# Designing a minibinder against a Flavobacteriales thioesterase

The surface this binder covers on its target, a thioesterase from Flavobacteriales, is built from helices, an exposed strand and nearby loops. It mixes hydrophobic patches with polar and charged side chains. The binder, a 75-residue miniprotein, meets it mainly with its second helix and two strands.

Target sequence: MFTKEFDIRWSDLDANRHLANSAFINFMSHTRMAYLIENGFGQKEMAKYNIGPVIFYEHIFYFREVLQGKPIKVSFEVGGVSEDGSLFKFVHNFYDSNGKNLATCDMLGCWMDLKERKMTTFPKELNHVLENAPKSADFKILTKEDTRAFGKLPKDLD

Starting binder: SDDELEDFLRRAAAAIAEVADPDEREFLLNLALSLIEFARESDGGVYSLVFPFEDKAGNQVIVNLTLTVPPRDDN

Predicted complex (target, then binder):
């Protein structure tokens, strides 16, 4: 299992002294980058390959209150990839010091070619990056239908 | 609409200016521009850039920006 540990600072809390929603996103993003760096696809490699991530949605489930106190652990897991590697689903689980699952998040996104400025297939020489990651229990091969699962589009007020 | 793309670019430029590493600023700008180009050709959707960086004060923060593209009439 790949995890990173975070102290909860005063600035990470909301008005009710619970971990703020923005802090969950911050901890997940840094955990994900730490995994990618350790597996040879951090920011420098993304720039070299002209590839960057785009997120379609984040789906967070809160199981237990998260208060200031002991550190928490955040996992990085792969919940899915498409056959050509263009789509990904990442999973982050949040744990307290006793191993209780505080929250979980699913993130669906794609890889963007920064030179062609379009969605790209993932380079075969980098297959190990996501293949070496721990898989979530609900791991699946993604299709384009997974990007449409929510069907949520903006509808402005009149 | 062009208003949403312009607003996204303005917000991206402001966030990127806080990034300490000039190579990271260039990468994030390219990513933001790539998303704009992709969005211009899409049938609509909601797309986010969520990327960790170190700011000029040494804090670990993220860029968290959303581009919204309304669906086109012909779909």
């Amino acid at each position: 299992m790949f995890t990173k540990e975070f102290d909860i600072r005063w600035s990470d809390l909301d008005a009710n002294r619970h971990l703020a929603n923005s802090a969950f996103i911050n901890f997940m993003s840094h955990t994900r980058m730490a995994y990618l760096i350790e597996n040879g696809f951090g920011q420098k490699e993304m720039a070299k390959y002209n590839i960057g991530p785009v997120i379609f949605y984040e789906h967070i489930f809160y199981f237990r209150e998260v208060l200031q106190g002991k550190p928490i652990k955040v996992s990085f897991e792969v919940g899915g990839v498409s056959e050509d590697g263009s789509l990904f689903k990442f999973v982050h689980n949040f744990y307290d010091s006793n191993g209780k699952n505080l929250a979980t998040c699913d993130m669906l996104g794609c890889w963007m070619d920064l030179k062609e400025r379009k969605m790209t297939t993932f380079p075969k020489e980098l297959n190990h990056v996501l293949e070496n990651a721990p898989k979530s229990a609900d791991f699946k091969i993604l299709t384009k239908e997974d990007t449409r699962a929510f069907g949520k589009l903006p509808k402005d007020l009149d | 609409s062009d208003d949403e793309l312009e607003d996204f670019l303005r917000r991206a430029a402001a966030a990127i200016a806080e990034v300490a590493d000039p190579d990271e600023r260039e990468f994030l700008l390219n990513l933001a521009l790539s998303l704009i180009e992709f969005a211009r050709e899409s049938d609509g959707g909601v797309y986010s850039l969520v990327f960790p960086f170190e700011d000029k004060a040494g804090n670990q923060v993220i860029v968290n920006l959303t581009l919204t593209v309304p669906p086109r009439d012909d779909n």

All structures and effects on binding described here come from computer prediction, with no laboratory measurement behind them. Each trial changes the parent sequence, meaning the best binder so far, and is compared with it. Changes are always in the binder, and target residues are labelled as such.

## The paired strand and its neighbours

Trial 1 changes S to T at position 48 and V to Q at position 50, both in the first strand. The pair is expected to help, and the variant becomes the parent sequence. T48 keeps the backbone hydrogen bonding to target I55 and, with its extra methyl group, also rests against that residue. V50 lay only against target I55, while the longer Q50 adds target I25 and S29 and hydrogen-bonds to target R32 and E58. An amide can both donate and accept hydrogen bonds, which may suit these oppositely charged partners.

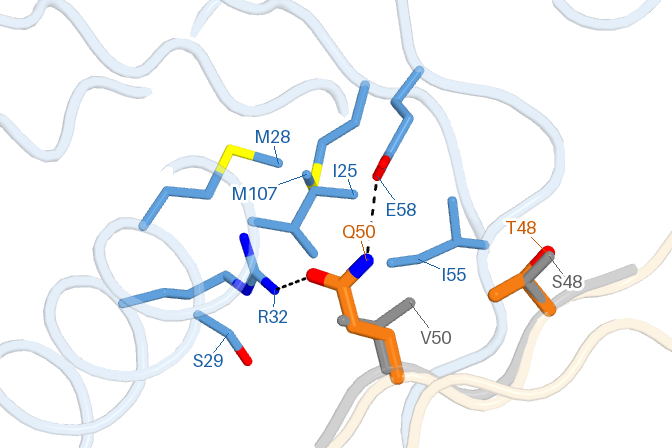
V50Q and S48T near target R32, I55 and E58, with old side chains in gray, new ones in orange and target residues in blue. These views use one predicted model apiece and draw its polar contacts as dashes; the discussion ignores those that don't recur across predictions.

Trial 2 changes L to D at position 35, Y to F at position 47 and I to L at position 62. The result is a far poorer predicted binder. In the parent sequence, helix residue L35 sits against target V54, Y47 covers target V54 and F56, and I62 meets target I25 and N26. The variant has no reliable placement on the target. A charge beside hydrophobic V54 is a plausible cause, though it is not tested alone.

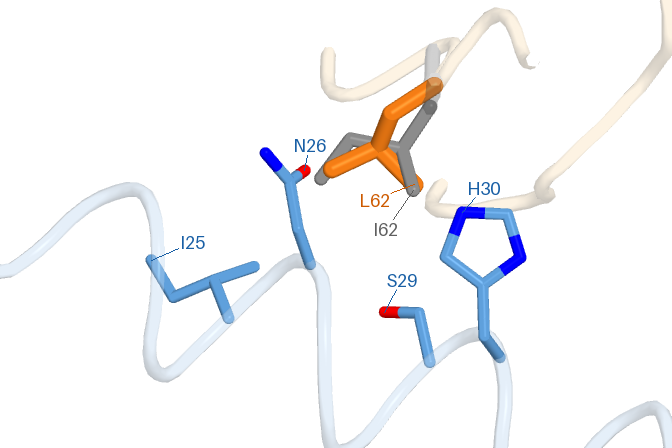
I62L beside target I25, N26, S29 and H30.

Trial 3, with T to S at position 48 and Q to Y at position 50, is predicted to be harmful. S48 keeps the backbone pairing but loses the side-chain fit against target I55. Y50 still hydrogen-bonds to target E58, but no longer to target R32, and the second strand loses its backbone bond to target H30. The ring may be an awkward substitute for the flexible amide.

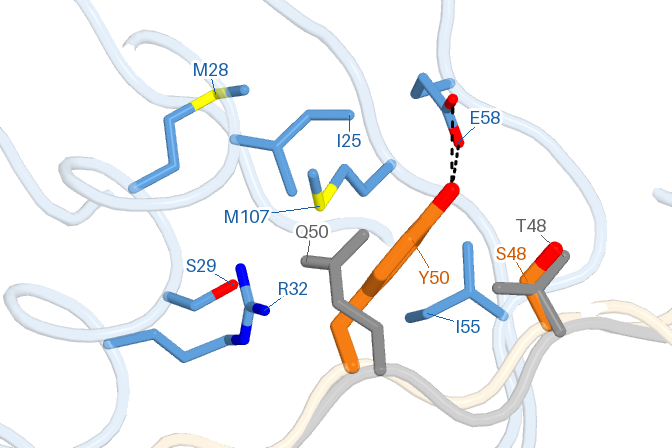
Q50Y and T48S with target I25, R32, I55 and E58.

## The rim and the second strand

Trial 4 changes E to Q at position 37 and P to T at position 71, which is predicted to be harmless but no improvement. Q37, on the helix, stays against target R117 and gains a hydrogen bond to it. In the loop, T71 only grazes target L153, where proline rested. A small gain and loss may cancel, or neither may matter much. The parent sequence stays.

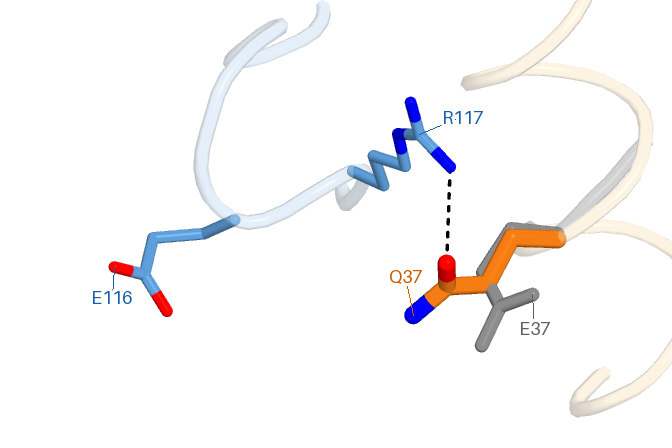
E37Q next to target E116 and R117.

In trial 5, the second strand takes N to R at position 64 and T to I at position 68. Together they are expected to hurt badly. N64 only brushed target I25, whereas R64 forms a salt bridge with target E58, and I68 meets target P154 as threonine did. Meanwhile T48 loses its fit against target I55, and Q50 loses target I25 and S29. Perhaps arginine crowds a site that Q50 already occupies, costing more than the salt bridge returns.

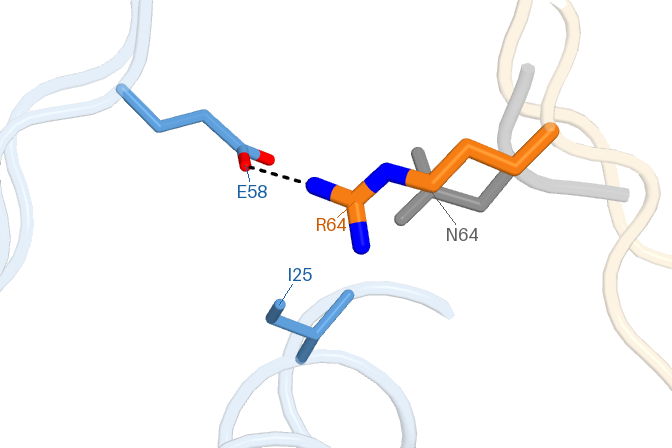
N64R with target I25 and E58.

## The first strand and the helix beside it

Trial 6 combines L to E at position 35, Q to P at position 50 and F to A at position 51. This is predicted to be very harmful, and no trustworthy complex emerges. Each change has a possible cost. Glutamate brings charge to the spot facing target V54. Proline suits strands poorly and cannot make the side-chain bonds of Q50. Alanine removes the ring that lay among target M33, Q43, M46 and P53.

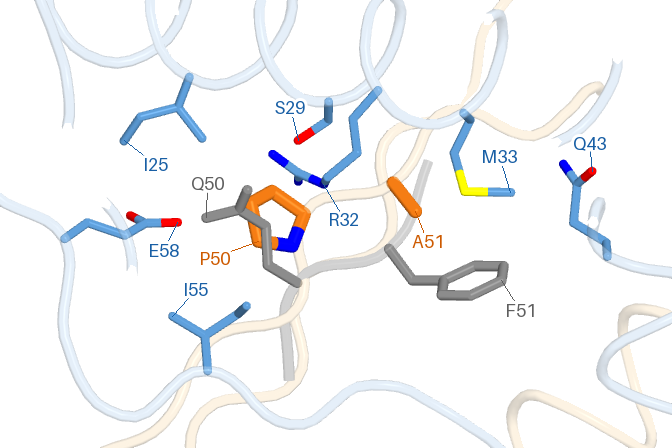
Q50P and F51A among target R32, M33, Q43, I55 and E58.

Trial 7 pairs L to D at position 35 with V to R at position 46, giving a much poorer predicted binder. The variant's position on the target is uncertain. V46, in the first strand, only skimmed target I55, F56, K152 and P154, and an arginine there could be repelled by that lysine. Acid at position 35 again accompanies the loss of a defined complex, strengthening the suspicion that target V54 needs a nonpolar partner.

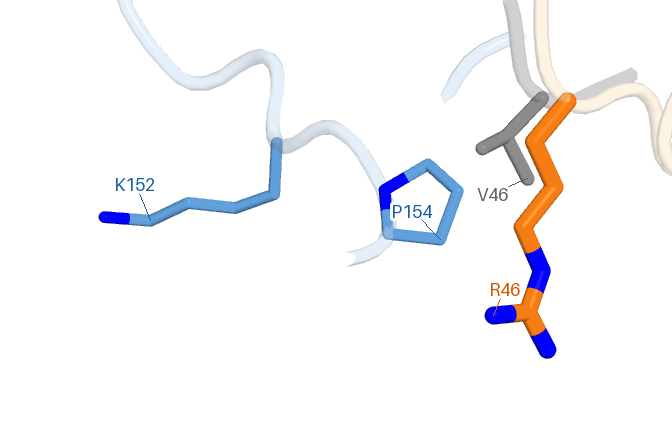
V46R near target K152 and P154, with the variant laid onto the earlier design's pose.

Trial 8 changes L to F at position 33 and V to F at position 46, and is expected to hurt. On the helix, F33 is as marginal to target R117 as leucine was. F46 gains contact with target K152, while Q50 loses target S29. These small shifts do not clearly explain the result.

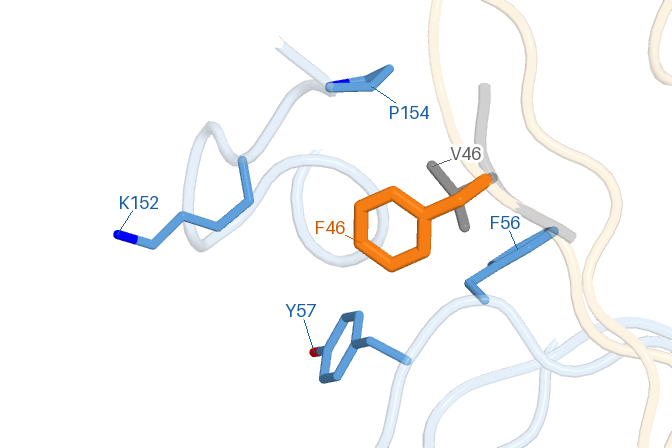
V46F with target F56, Y57, K152 and P154.

## Against the target's helices and loops

Trial 9 changes Q to E at position 60 and I to V at position 62, both in the second strand. The predicted effect is neutral, so neither is kept. E60 stays against target H30 but lacks the backbone hydrogen bond Q60 made to target N26. V62 keeps target N26 and trades I25 for S29, which Q50 stops touching. This patch appears to tolerate some rearrangement.

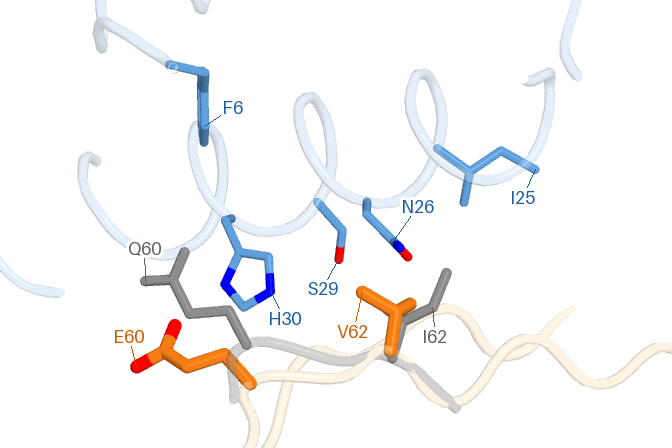
I62V and Q60E near target I25, N26, S29 and H30.

Trial 10, with F to Q at position 27 and Q to E at position 50, is expected to hurt severely. The prediction settles on no dependable binding arrangement. The ring of helix residue F27 lay against target M46, A47 and L114, a hydrophobic patch that glutamine would cover poorly. E50 could attract target R32, but would also put a negative charge beside target E58. Either change could be responsible.

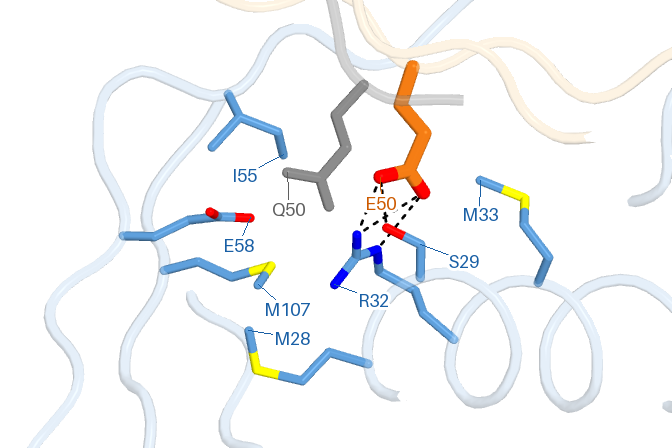
Q50E with target R32, I55 and E58.

Trial 11 changes L to Q at position 33 and P to I at position 70. The variant is a poorer predicted binder. Position 33 remains at the fringe of target R117, and I70 reaches target P154, where proline had no lasting contact. The contacts offer no explanation, although losing proline could loosen the binder's loop.

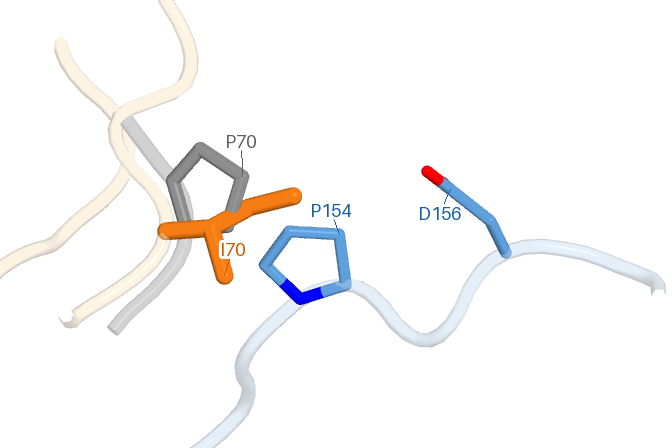
I70 replacing P70 near target P154 and D156.

Trial 12 makes F to L at position 38 and Q to V at position 50, a combination predicted to be harmful. Helix residue F38 met target M112 and K118, but leucine keeps only M112. V50 is too short and nonpolar to hydrogen-bond with target R32 and E58. S34 also loses its hold on target L114, and T48 its fit against target I55. The smaller side chains seem to leave both regions less well filled.

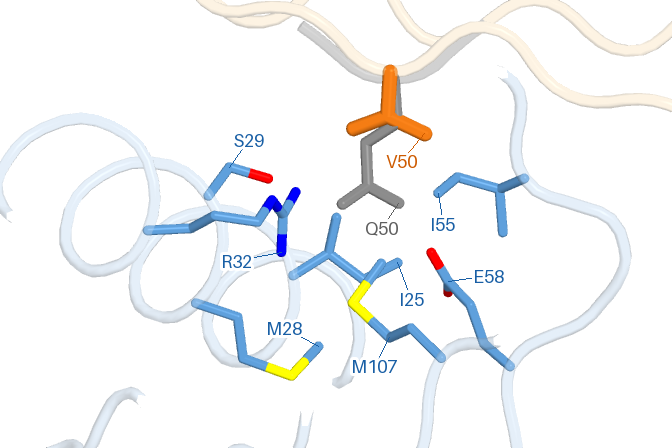
Q50V with target S29, R32, I55 and E58.

## The helix face and the edges of the site

Trial 13 changes S to A at position 34 and I to V at position 62. This gives a better predicted binder, which becomes the parent sequence. A34 sits against target M112, L114 and R117 as serine did, though without the hydrogen bond to the backbone of target L114. V62 again trades target I25 for S29. Alanine favors helices and may suit this largely nonpolar niche. Since V62 was part of a neutral pair in trial 9, A34 is the likelier contributor, but it is never tested alone.

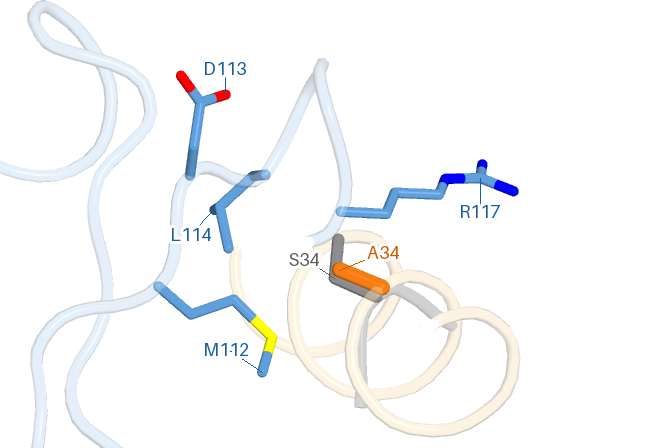
S34A beside target M112, D113, L114 and R117.

Trial 14 brings F to N at position 53 and Q to L at position 60. These are predicted to be harmless, with no gain, and are not kept. Position 53, in the first strand, has only glancing contact with target H30 either way. L60 preserves both the contact with target H30 and the backbone bond to target N26, suggesting that neither needs the glutamine amide.

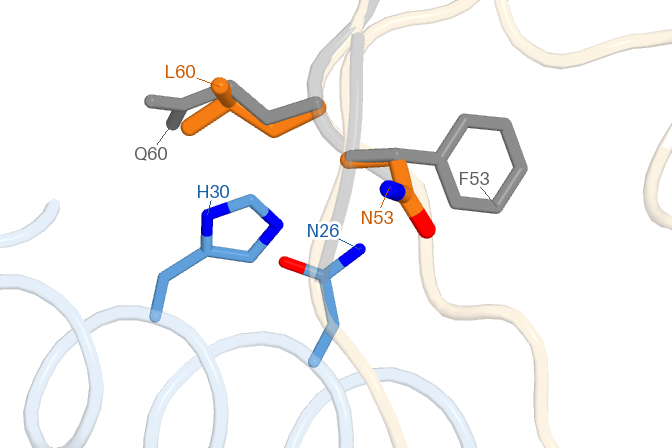
Q60L and F53N near target N26 and H30.

Trial 15 changes V to Y at position 46 and P to Y at position 71, and is expected to hurt greatly. Y46 makes only faint contact with target I55 and F56, while Y71 moves from target L153 to P154. A34 loses target M112, although F38 gains target F56. The bulky rings may shift the binder's seating, but the contacts do not fully account for so large a drop.

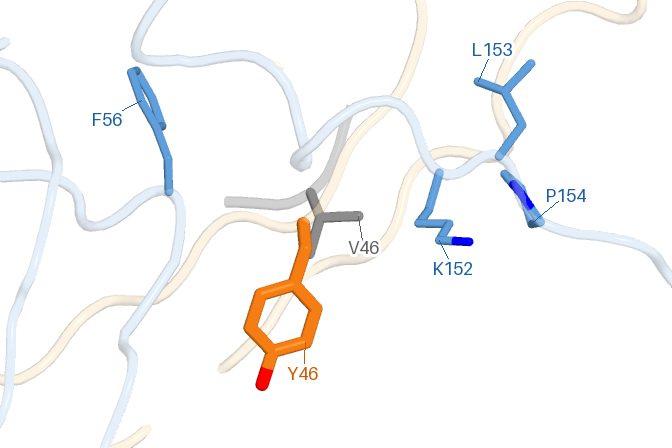
V46Y with target F56, K152, L153 and P154.

Trial 16 combines D to G at position 23, A to E at position 34 and F to W at position 51. The set is predicted to be strongly harmful. G23 gives up a faint contact with target Q43, and glycine can weaken a helix. E34 loses target M112, W51 loses target P53, and L35 comes away from target V54. Both enlarged side chains may be too big for their sites.

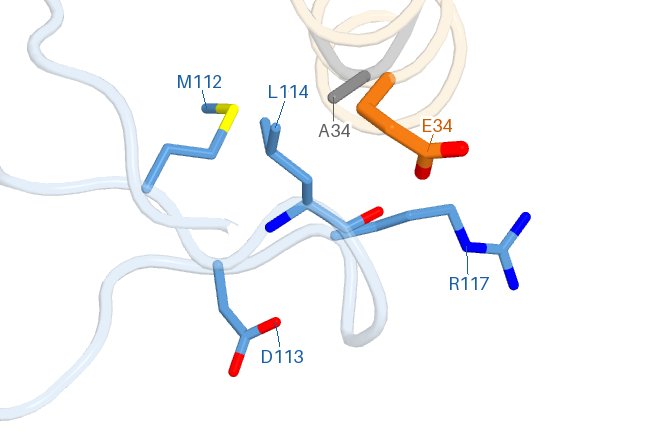
A34E beside target M112, D113, L114 and R117.

Trial 17 changes F to Y at position 27, N to R at position 30 and L to F at position 35, all on the helix. The trio is expected to help and is kept. Y27 retains the ring's contacts with target M46, A47 and L114 and adds a hydrogen bond to the backbone of target I51. R30 leaves target L114 to hydrogen-bond with target N50. F35 stays on target V54, and neighbouring F38 now also reaches target V54, C110 and R117. Fuller hydrophobic cover with hydrogen bonds at its edge may explain the gain, which belongs to the changes as a group.

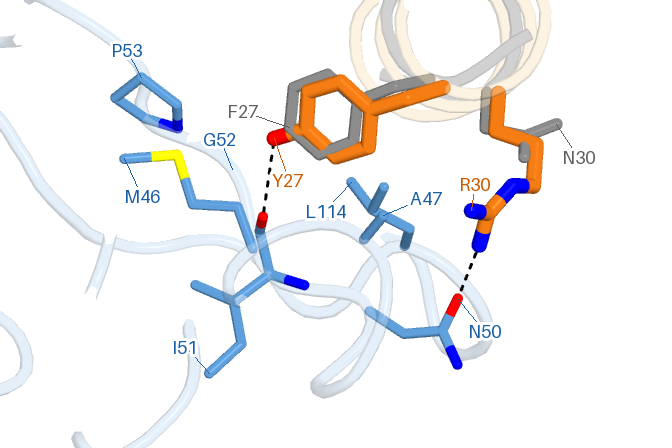
F27Y and N30R with target M46, A47, N50, I51 and L114.

## What this target wants

The best design comes from trial 17 and includes the changes from trials 1 and 13. It is a far better predicted binder than the starting sequence, and its interface is modelled with confidence.

Final binder: SDDELEDFLRRAAAAIAEVADPDEREYLLRLALAFIEFARESDGGVYTLQFPFEDKAGNQVVVNLTLTVPPRDDN

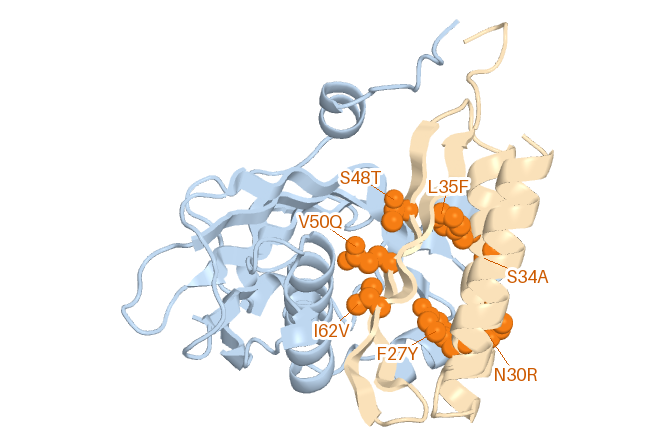
The final complex, with the target in pale blue, the binder in pale orange and side chains that differ from the start as orange spheres.

On the binder's helix, the predictions favor an aromatic ring at position 27, a small residue at 34 and large hydrophobic residues at 35 and 38. These cover the target surface formed by M46, V54, M112 and L114. Around them, the tyrosine hydroxyl at 27, R30 and E37 find polar partners in the target's I51 backbone, N50 and R117.

On the first strand, they favor backbone pairing with target I55 through T48, a neutral amide at 50 between target R32 and E58, and phenylalanine at 51 against target M33 and P53. Y47 and P52 add contacts on either side. Positions 53 and 60 appear more forgiving.

The predictions disfavor variants with acid at 34, 35 or 50, bulky residues at 46, arginine at 64, or the rings removed from 27, 38 or 51. Because every change comes with others, these preferences are inferences. Across the trials, an added contact at the rim is no guarantee of better predicted binding, and the designs that fare best keep the hydrophobic centre filled and the strands paired.